# Tuning a minibinder against a Crp/Fnr family regulator

The target was a Crp/Fnr family transcriptional regulator from Bacteroidota.

Target sequence: MKNFFIQSGQHIFLEDMPVTGLYVVQKGIVKEFYLDKEGKQIIKHTAKSGEIFGHRDYSATKHIFSAIAFEDSQICCFNKNILYEVCLHNAELSNNLMNFFLDELNKSDERHKLFSYDLQ

Starting minibinder: SLSPRARRLLRSKTLKRLAAEAILEAAMEKPGKFEEQLEIFKRLVRKEAEESEDAREFLELVEEDPDEAREFFREIVREN

This is the structural model for those sequences.
């Protein structure tokens, strides 16, 4: 894994850059976003200290979202080789990652359900 | 400030892997503070101690100097 500092306002990754792994915010705040047709930032995810980000793009070849630091931050990057190695030696961790991704998907589905109710 | 034994253990592939596992595991359970990462790391090291000399040596460090074991975890995360 790699541990690095990123200054507020700097990007961790940009749309269309190669996906290399997952990230954890050790300290600070990171937001993931895309730009709409008018160039407005649409925030998809906020990661605070101890939280994972970059997982929405993990299965893609290139990033679908950009990630930016909203304050001075310390970041851990787990490249795909390190993730493969830790999952190979720790089946419980591999299962927990799968459940984490499923929980993120379920949260998105719950928001869609609530929006449908509110439109009635 | 780390002892020669602790500095040698910073190069351990096993301890580097377990540190990565601890950070990821803490992150999936809720915002993982340093203390939660450290406690998960110690647990993973205890499980590994049957098969790894480096894990056993780290457990000796934990018993002999808990403050140095804490500093070690800070450094193995920072340097990687």
């Amino acid at each position: 894994m790699k541990n690095f500092f990123i200054q507020s306002g700097q990007h961790i990754f940009l749309e269309d850059m190669p996906v290399t792994g997952l990230y954890v915010v050790q300290k600070g705040i990171v937001k993931e976003f895309y730009l709409d047709k008018e160039g407005k930032q649409i925030i998809k995810h906020t990661a605070k200290s101890g939280e994972i980000f970059g997982h929405r793009d993990y299965s893609a070849t290139k990033h679908i979202f950009s990630a930016i630091a909203f304050e001075d931050s310390q970041i851990c990057c787990f490249n795909k080789n390190i993730l493969y190695e830790v999952c190979l030696h720790n089946a419980e961790l591999s299962n927990n990652l799968m459940n984490f991704f499923l929980d993120e998907l379920n949260k998105s589905d719950e928001r869609h359900k609530l929006f449908s109710y509110d439109l009635q | 400030s780390l002892s020669p034994r602790a500095r040698r253990l910073l190069r351990s592939k096993t301890l580097k892997r377990l540190a990565a596992e601890a950070i990821l595991e803490a992150a999936m359970e809720k915002p993982g503070k340093f203390e939660e990462q450290l406690e998960i790391f110690k647990r993973l090291v205890r499980k590994e101690a049957e098969e790894s000399e480096d894990a056993r040596e780290f457990l000796e460090l934990v018993e002999e100097d808990p403050d140095e074991a804490r500093e070690f975890f800070r450094e193995i995360v920072r340097e990687n």

All the structures and binding effects here were predicted by computer, and none was measured in a laboratory.

## Round 1: A19→H and G32→A

We begin with A19→H and G32→A in the binder, which together ranked far worse than the start. A19 had only grazed target M1, and G32 target G50, yet the variant could not be placed confidently on the target. Such faint contacts explain little, though the loop may have needed glycine's flexibility. The start remained the working design.

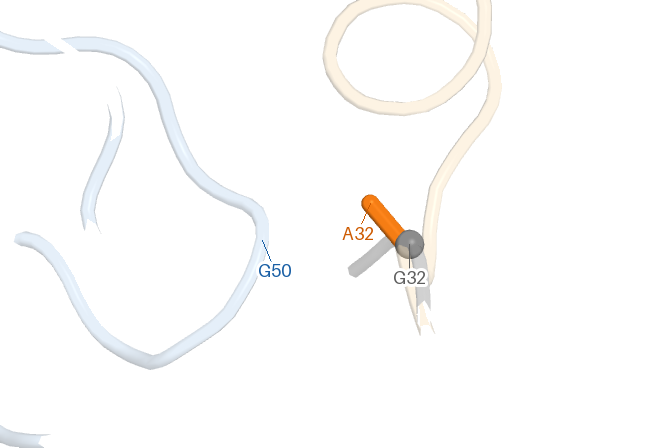
Binder G32→A beside target G50, with the old side chain in gray, the new one in orange and the target in blue. Each close-up shows one of several predicted models, with close polar atoms joined by dashes; the description keeps to bonds found in a majority of the models.

## Round 2: R17→S and M28→R

The predicted effect of R17→S with M28→R was strongly negative. Binder R17 had rested against target H89, while M28, on the same second helix, lay against target L93, N96, L97 and F100. No reliable pose emerged. A charge on that largely hydrophobic patch was a plausible cause, although serine also gave up arginine's reach. Neither was kept.

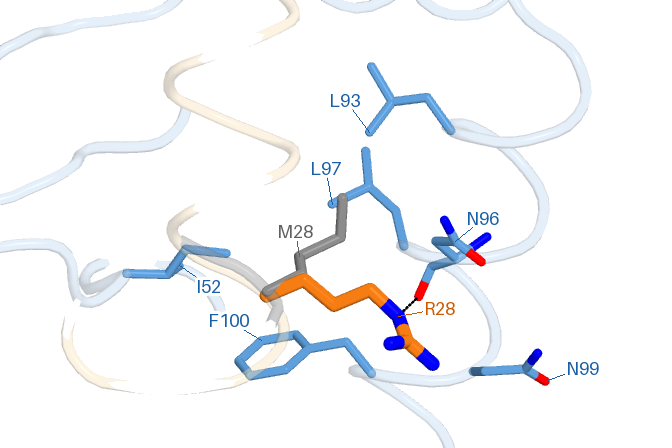
Binder M28→R with target I52, L93, N96, L97, N99 and F100.

## Round 3: R17→H and A20→K

Combining R17→H and A20→K was expected to hurt. Binder H17 traded target H89 for V86. K20 kept alanine's contact with target F78 and added M1, I82 and V86. Those neighbors are all nonpolar, so the extra contact may have come at the price of shielding a charge from water. The pair was dropped.

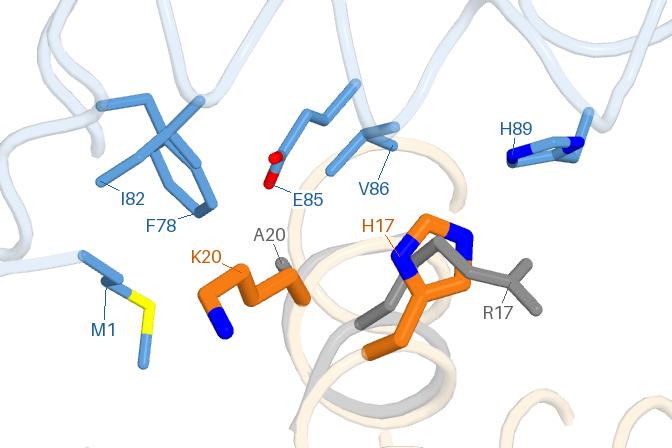
Binder A20→K and R17→H with target M1, F78, I82, E85, V86 and H89.

## Round 4: R17→E and Q37→F

With R17→E and Q37→F, the design ranked far worse and was set aside. Binder R17 had touched target H89, and Q37, in the third helix, had hydrogen-bonded to target Q26. Glutamate reversed a charge near target E85, and phenylalanine's side chain could not make that bond. Without a trustworthy pose, the blame could not be divided.

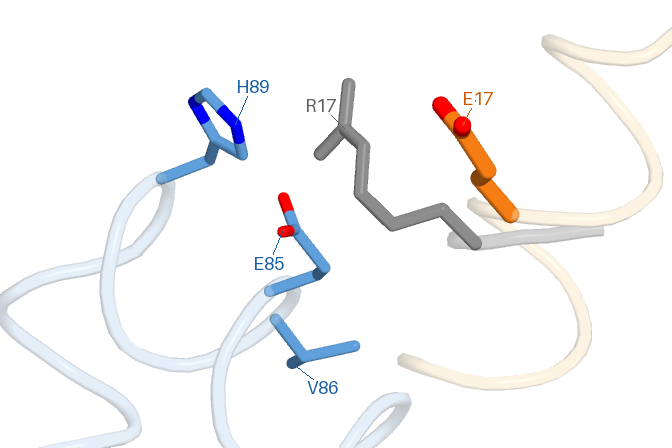
Binder R17→E with target E85, V86 and H89.

## Round 5: A20→T and K47→R

A20→T and K47→R left predicted binding about where it was. Binder T20 still met target F78 and now reached V86. In the third helix, R47 formed a salt bridge with target E92, where lysine had no lasting contact. Exposed salt bridges compete with water, which may be why this one brought no evident gain. The working design stayed the same.

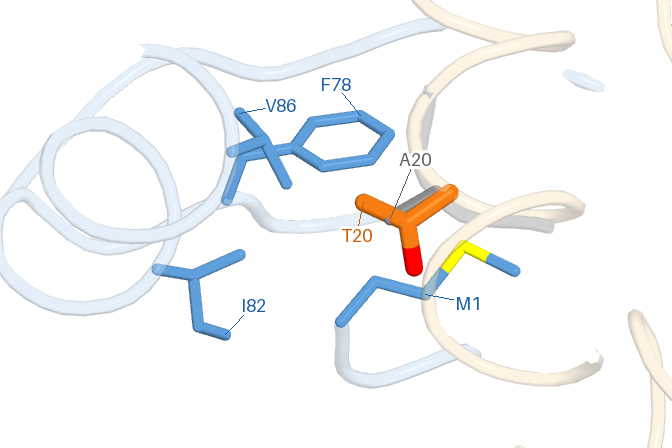
Binder A20→T with target M1, F78, I82 and V86.

## Round 6: L24→K and N80→S

Next came L24→K and N80→S, predicted to diminish binding sharply. Binder L24 had nestled against target F78 and L83. The terminal N80 had touched target M1 and made backbone hydrogen bonds with K2 and N3. The variant's position was uncertain, and it was discarded. Serine could in principle retain backbone bonds, making lysine in a greasy pocket the likelier culprit.

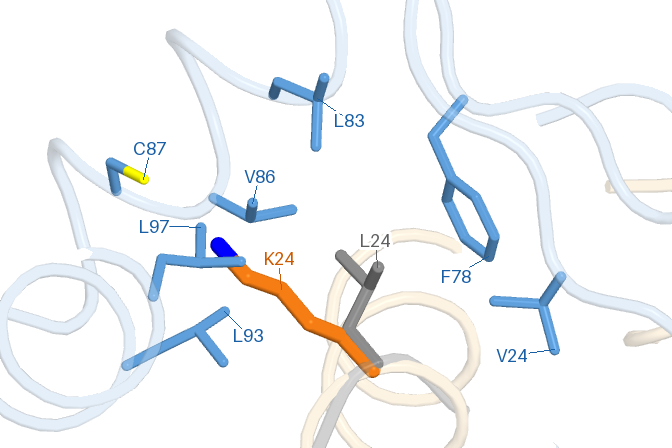
Binder L24→K, overlaid on the earlier design's pose, with target V24, F78, L83, V86, C87, L93 and L97.

## Round 7: R17→K and E21→N

The variant carrying R17→K and E21→N was inferior by the score. Binder K17 no longer held target H89. E21 had lain across target V86, N90 and L93, hydrogen-bonding to N90, but the shorter asparagine kept only L93. Binder E25 also came close to the like-charged target E92. Preserving charge at 17 and polarity at 21 was apparently not enough, and both were rejected.

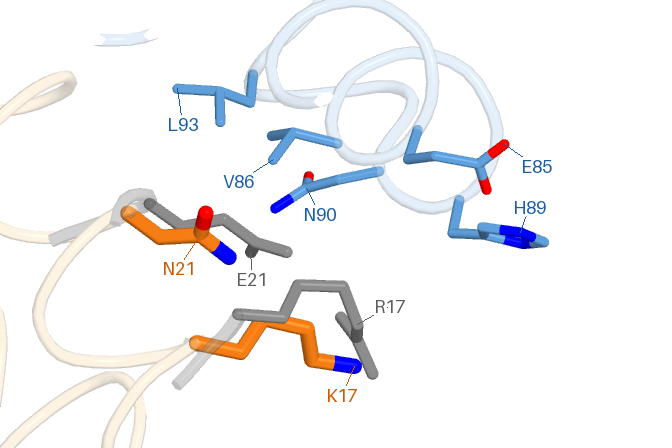
Binder E21→N and R17→K with target E85, V86, H89, N90 and L93.

## Round 8: L24→S and V77→M

L24→S together with V77→M was expected to hurt badly, and neither was adopted. No dependable pose was found. Binder V77, in the fifth helix, had merely brushed target M1, N3, Q26 and C76. Small, polar serine probably left unfilled the space that L24 had occupied against target F78 and L83, though methionine may have contributed.

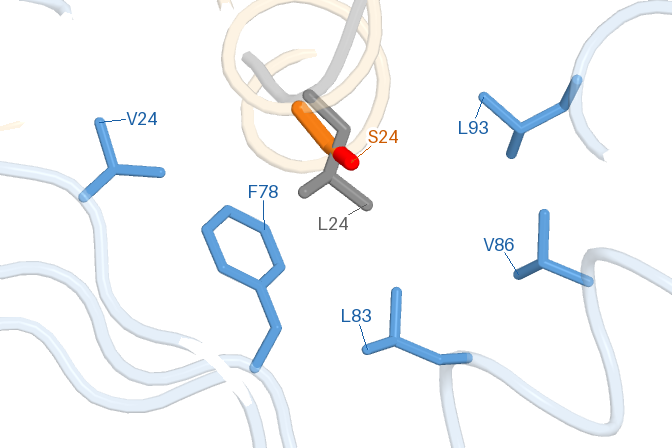
Binder L24→S with target V24, F78, L83, V86 and L93.

## Round 9: R17→Q and M28→R

Pairing R17→Q with M28→R ranked worse. Binder Q17 stayed on target H89 and added a hydrogen bond to the backbone of E85. R28 kept only target N96, giving up L93, L97 and F100. Both variants with this arginine had now lost ground, suggesting that the patch preferred a nonpolar partner. The start was still the working design.

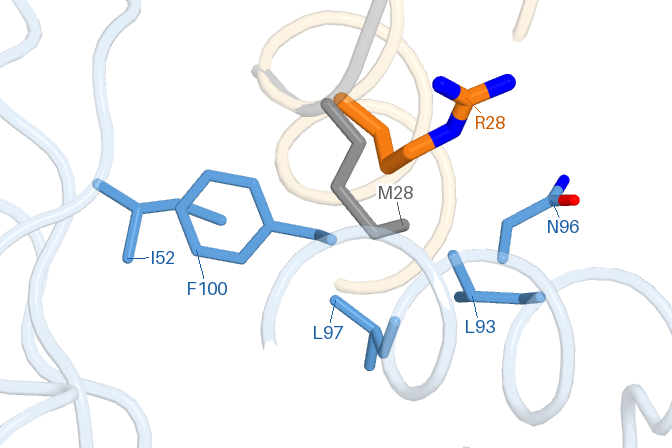
Binder M28→R with target I52, L93, N96, L97 and F100.

## Round 10: P31→I and V77→I

P31→I and V77→I were predicted to boost binding. In the binder's loop, P31 had leaned on target E51. I31 only skimmed target G50, while binder K30 took over the E51 contact. I77, one carbon larger than valine, settled against target M1 and made a backbone hydrogen bond to N3. That closer fit may explain the gain, but the substitutions were not tested separately. Both entered the working design.

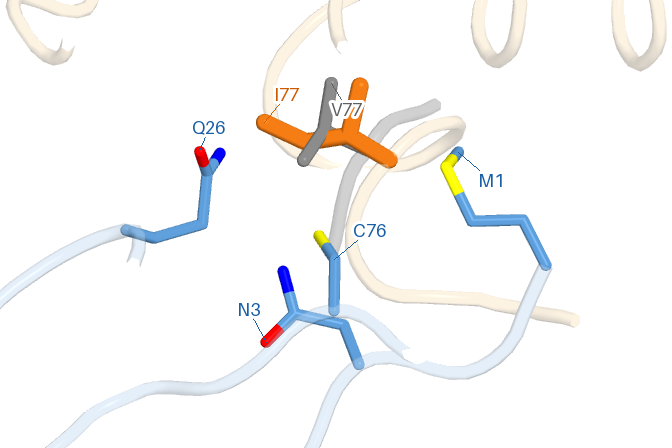
Binder V77→I with target M1, N3, Q26 and C76.

## Round 11: Q37→M and R78→I

On this new background, the predicted effect of Q37→M and R78→I was negative. Binder M37 lost the hydrogen bond to target Q26 and found no stable replacement, and binder K30 left target E51. Binder position 78 hardly touched target N3 with either side chain. The uncompensated losses seemed the likeliest explanation, and the pair went no further.

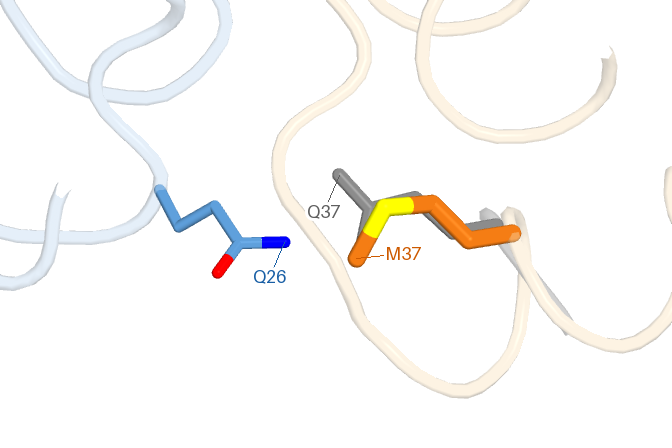
Binder Q37→M beside target Q26.

## Round 12: L24→F and Q37→N

L24→F plus Q37→N proved far inferior by the score. Binder F24 retained target F78, L83 and L93 and added L22 and I52, but the rigid ring may have crowded the pocket. The shortened N37 lost its hold on target Q26, and binder K30 again parted from target E51. Despite the phenylalanine's wider reach, neither was retained.

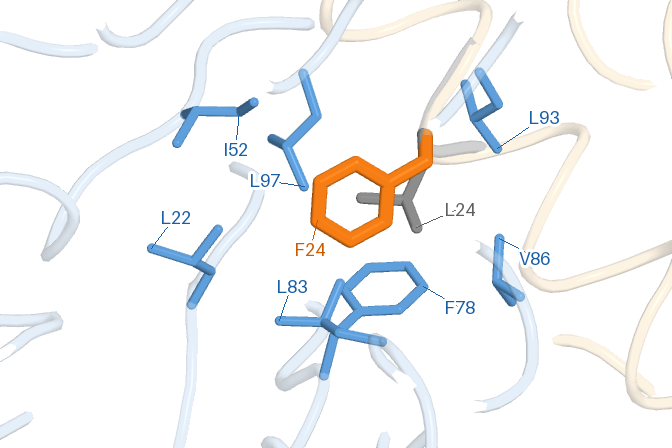
Binder L24→F with target L22, I52, F78, L83, V86, L93 and L97.

## Round 13: K33→G and Q37→F

The combination of K33→G and Q37→F was expected to help. Binder K33 had made no persistent contact, whereas G33 formed a backbone-to-backbone hydrogen bond with target Q26, and F37 lay against that same glutamine. Binder I23 also gained target C76, although E21 lost target L93. Glycine may have let the loop bend closer while the ring covered Q26.

Recall that Q37→F had fared very poorly alongside R17→E, so its value could not be read from either pair alone. G33 and F37 both joined the working design.

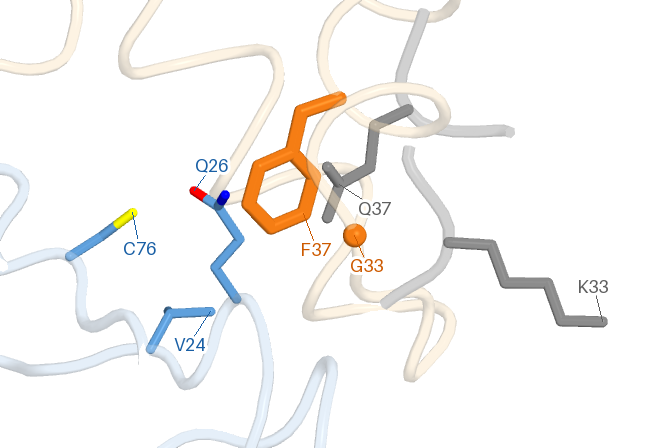
Binder Q37→F and K33→G with target V24, Q26 and C76.

## Round 14: F37→D and I77→L

Introducing F37→D and I77→L was predicted to diminish binding greatly. Binder D37 scarcely reached target Q26, and G33 lost its bond there. L77 kept target M1, but the backbone bonds from binder positions 77 and 78 to target N3 disappeared. Two anchoring sites seemed to have loosened at once, and the working design was left unchanged.

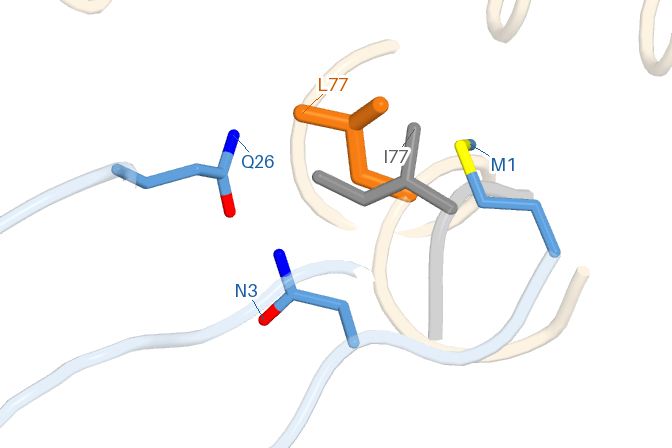
Binder I77→L with target M1, N3 and Q26.

## Round 15: I31→L and R78→Y

A design with I31→L and R78→Y ranked far worse. Binder L31, like isoleucine, just grazed target G50. Y78 lay against target N3 but lacked the backbone bond that R78 had made. Along the second helix, binder A20, I23 and L24 lost target M1, V24 and V86, respectively, while E21 and M28 gained contacts. The binder may have shifted into a poorer fit, and the pair was dropped.

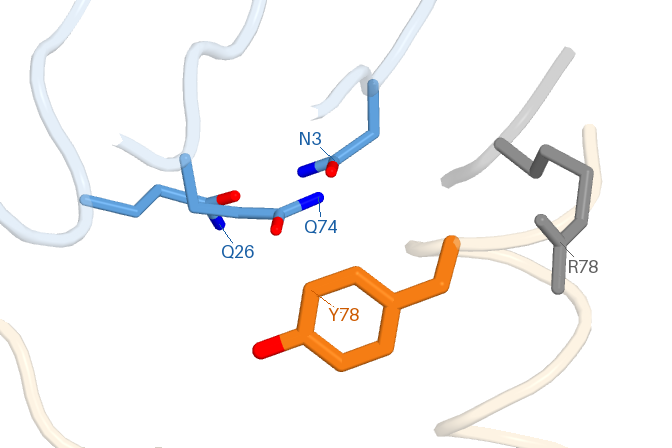
Binder R78→Y with target N3, Q26 and Q74.

## Round 16: A20→V and I77→T

For A20→V with I77→T, the predicted effect was roughly neutral. Binder V20 added target V86 to its contacts with M1, F78 and I82. T77 kept target M1 but lost N3 and the backbone bond to it, while binder K30 gained a salt bridge with target E51. Gains and losses may have canceled, and neither substitution was carried forward.

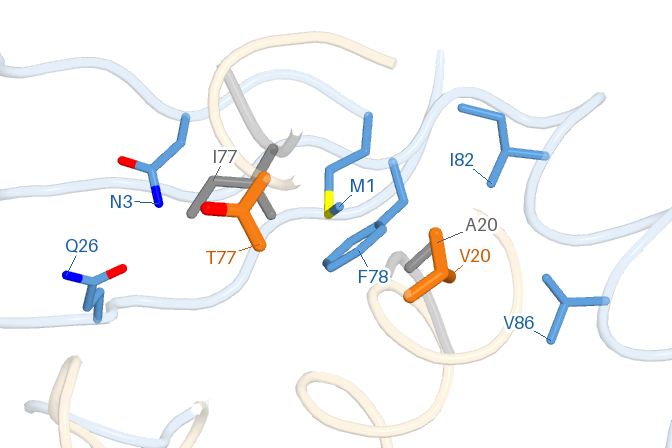
Binder A20→V and I77→T with target M1, N3, Q26, F78, I82 and V86.

## Round 17: I31→T and F34→L

I31→T and F34→L were expected to hurt, and were not kept. Binder position 31 stayed at the fringe of target G50, and position 34, in the third helix, at the fringe of target Q26. The contacts did not explain the decline.

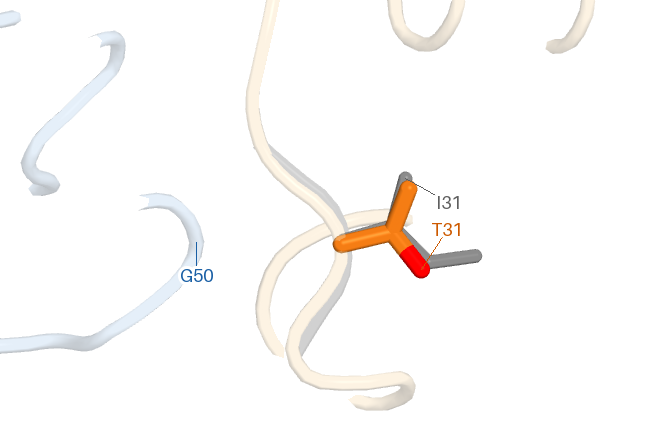
Binder I31→T beside target G50.

## What the target wants from a binder

The best design came from round 13 and carried P31→I, K33→G, Q37→F and V77→I. It ranked far better than the start, with a confidently predicted interface.

Final sequence: SLSPRARRLLRSKTLKRLAAEAILEAAMEKIGGFEEFLEIFKRLVRKEAEESEDAREFLELVEEDPDEAREFFREIIREN

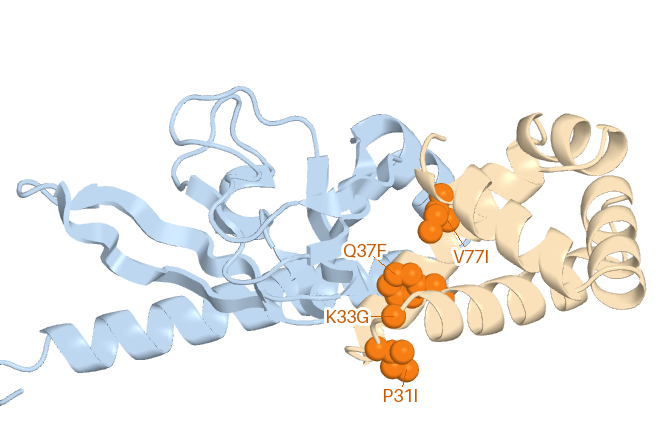
The final complex, with the target in pale blue, the binder in pale orange and side chains that differ from the start as orange spheres.

Since every round changed two positions, the lessons for single residues are inferences. The predictions favored a nonpolar face on the binder's second helix. Binder I23 and A27 covered the area around target V24, L24 fitted against target F78, L83, V86 and L93, and M28 met target L93, N96 and L97. Variants with a charged, small polar or aromatic residue at 24 all ranked far worse, and arginine at 28 also fared poorly. Binder position 20 appeared to suit small, uncharged side chains: alanine, threonine or valine.

At the edge of that face, the predictions favored long polar side chains, with binder R17 on target V86 and H89, and E21 hydrogen-bonded to target N90. Every variant replacing either ranked worse.

Beyond that helix, they favored binder G33 with F37 around target Q26, isoleucine at 31, and I77 against target M1, with the backbone of binder residues 77 and 78 bonded to target N3. They argued against charges on the hydrophobic face, against leaving target Q26 without a partner, and against assuming that more contacts make a better design.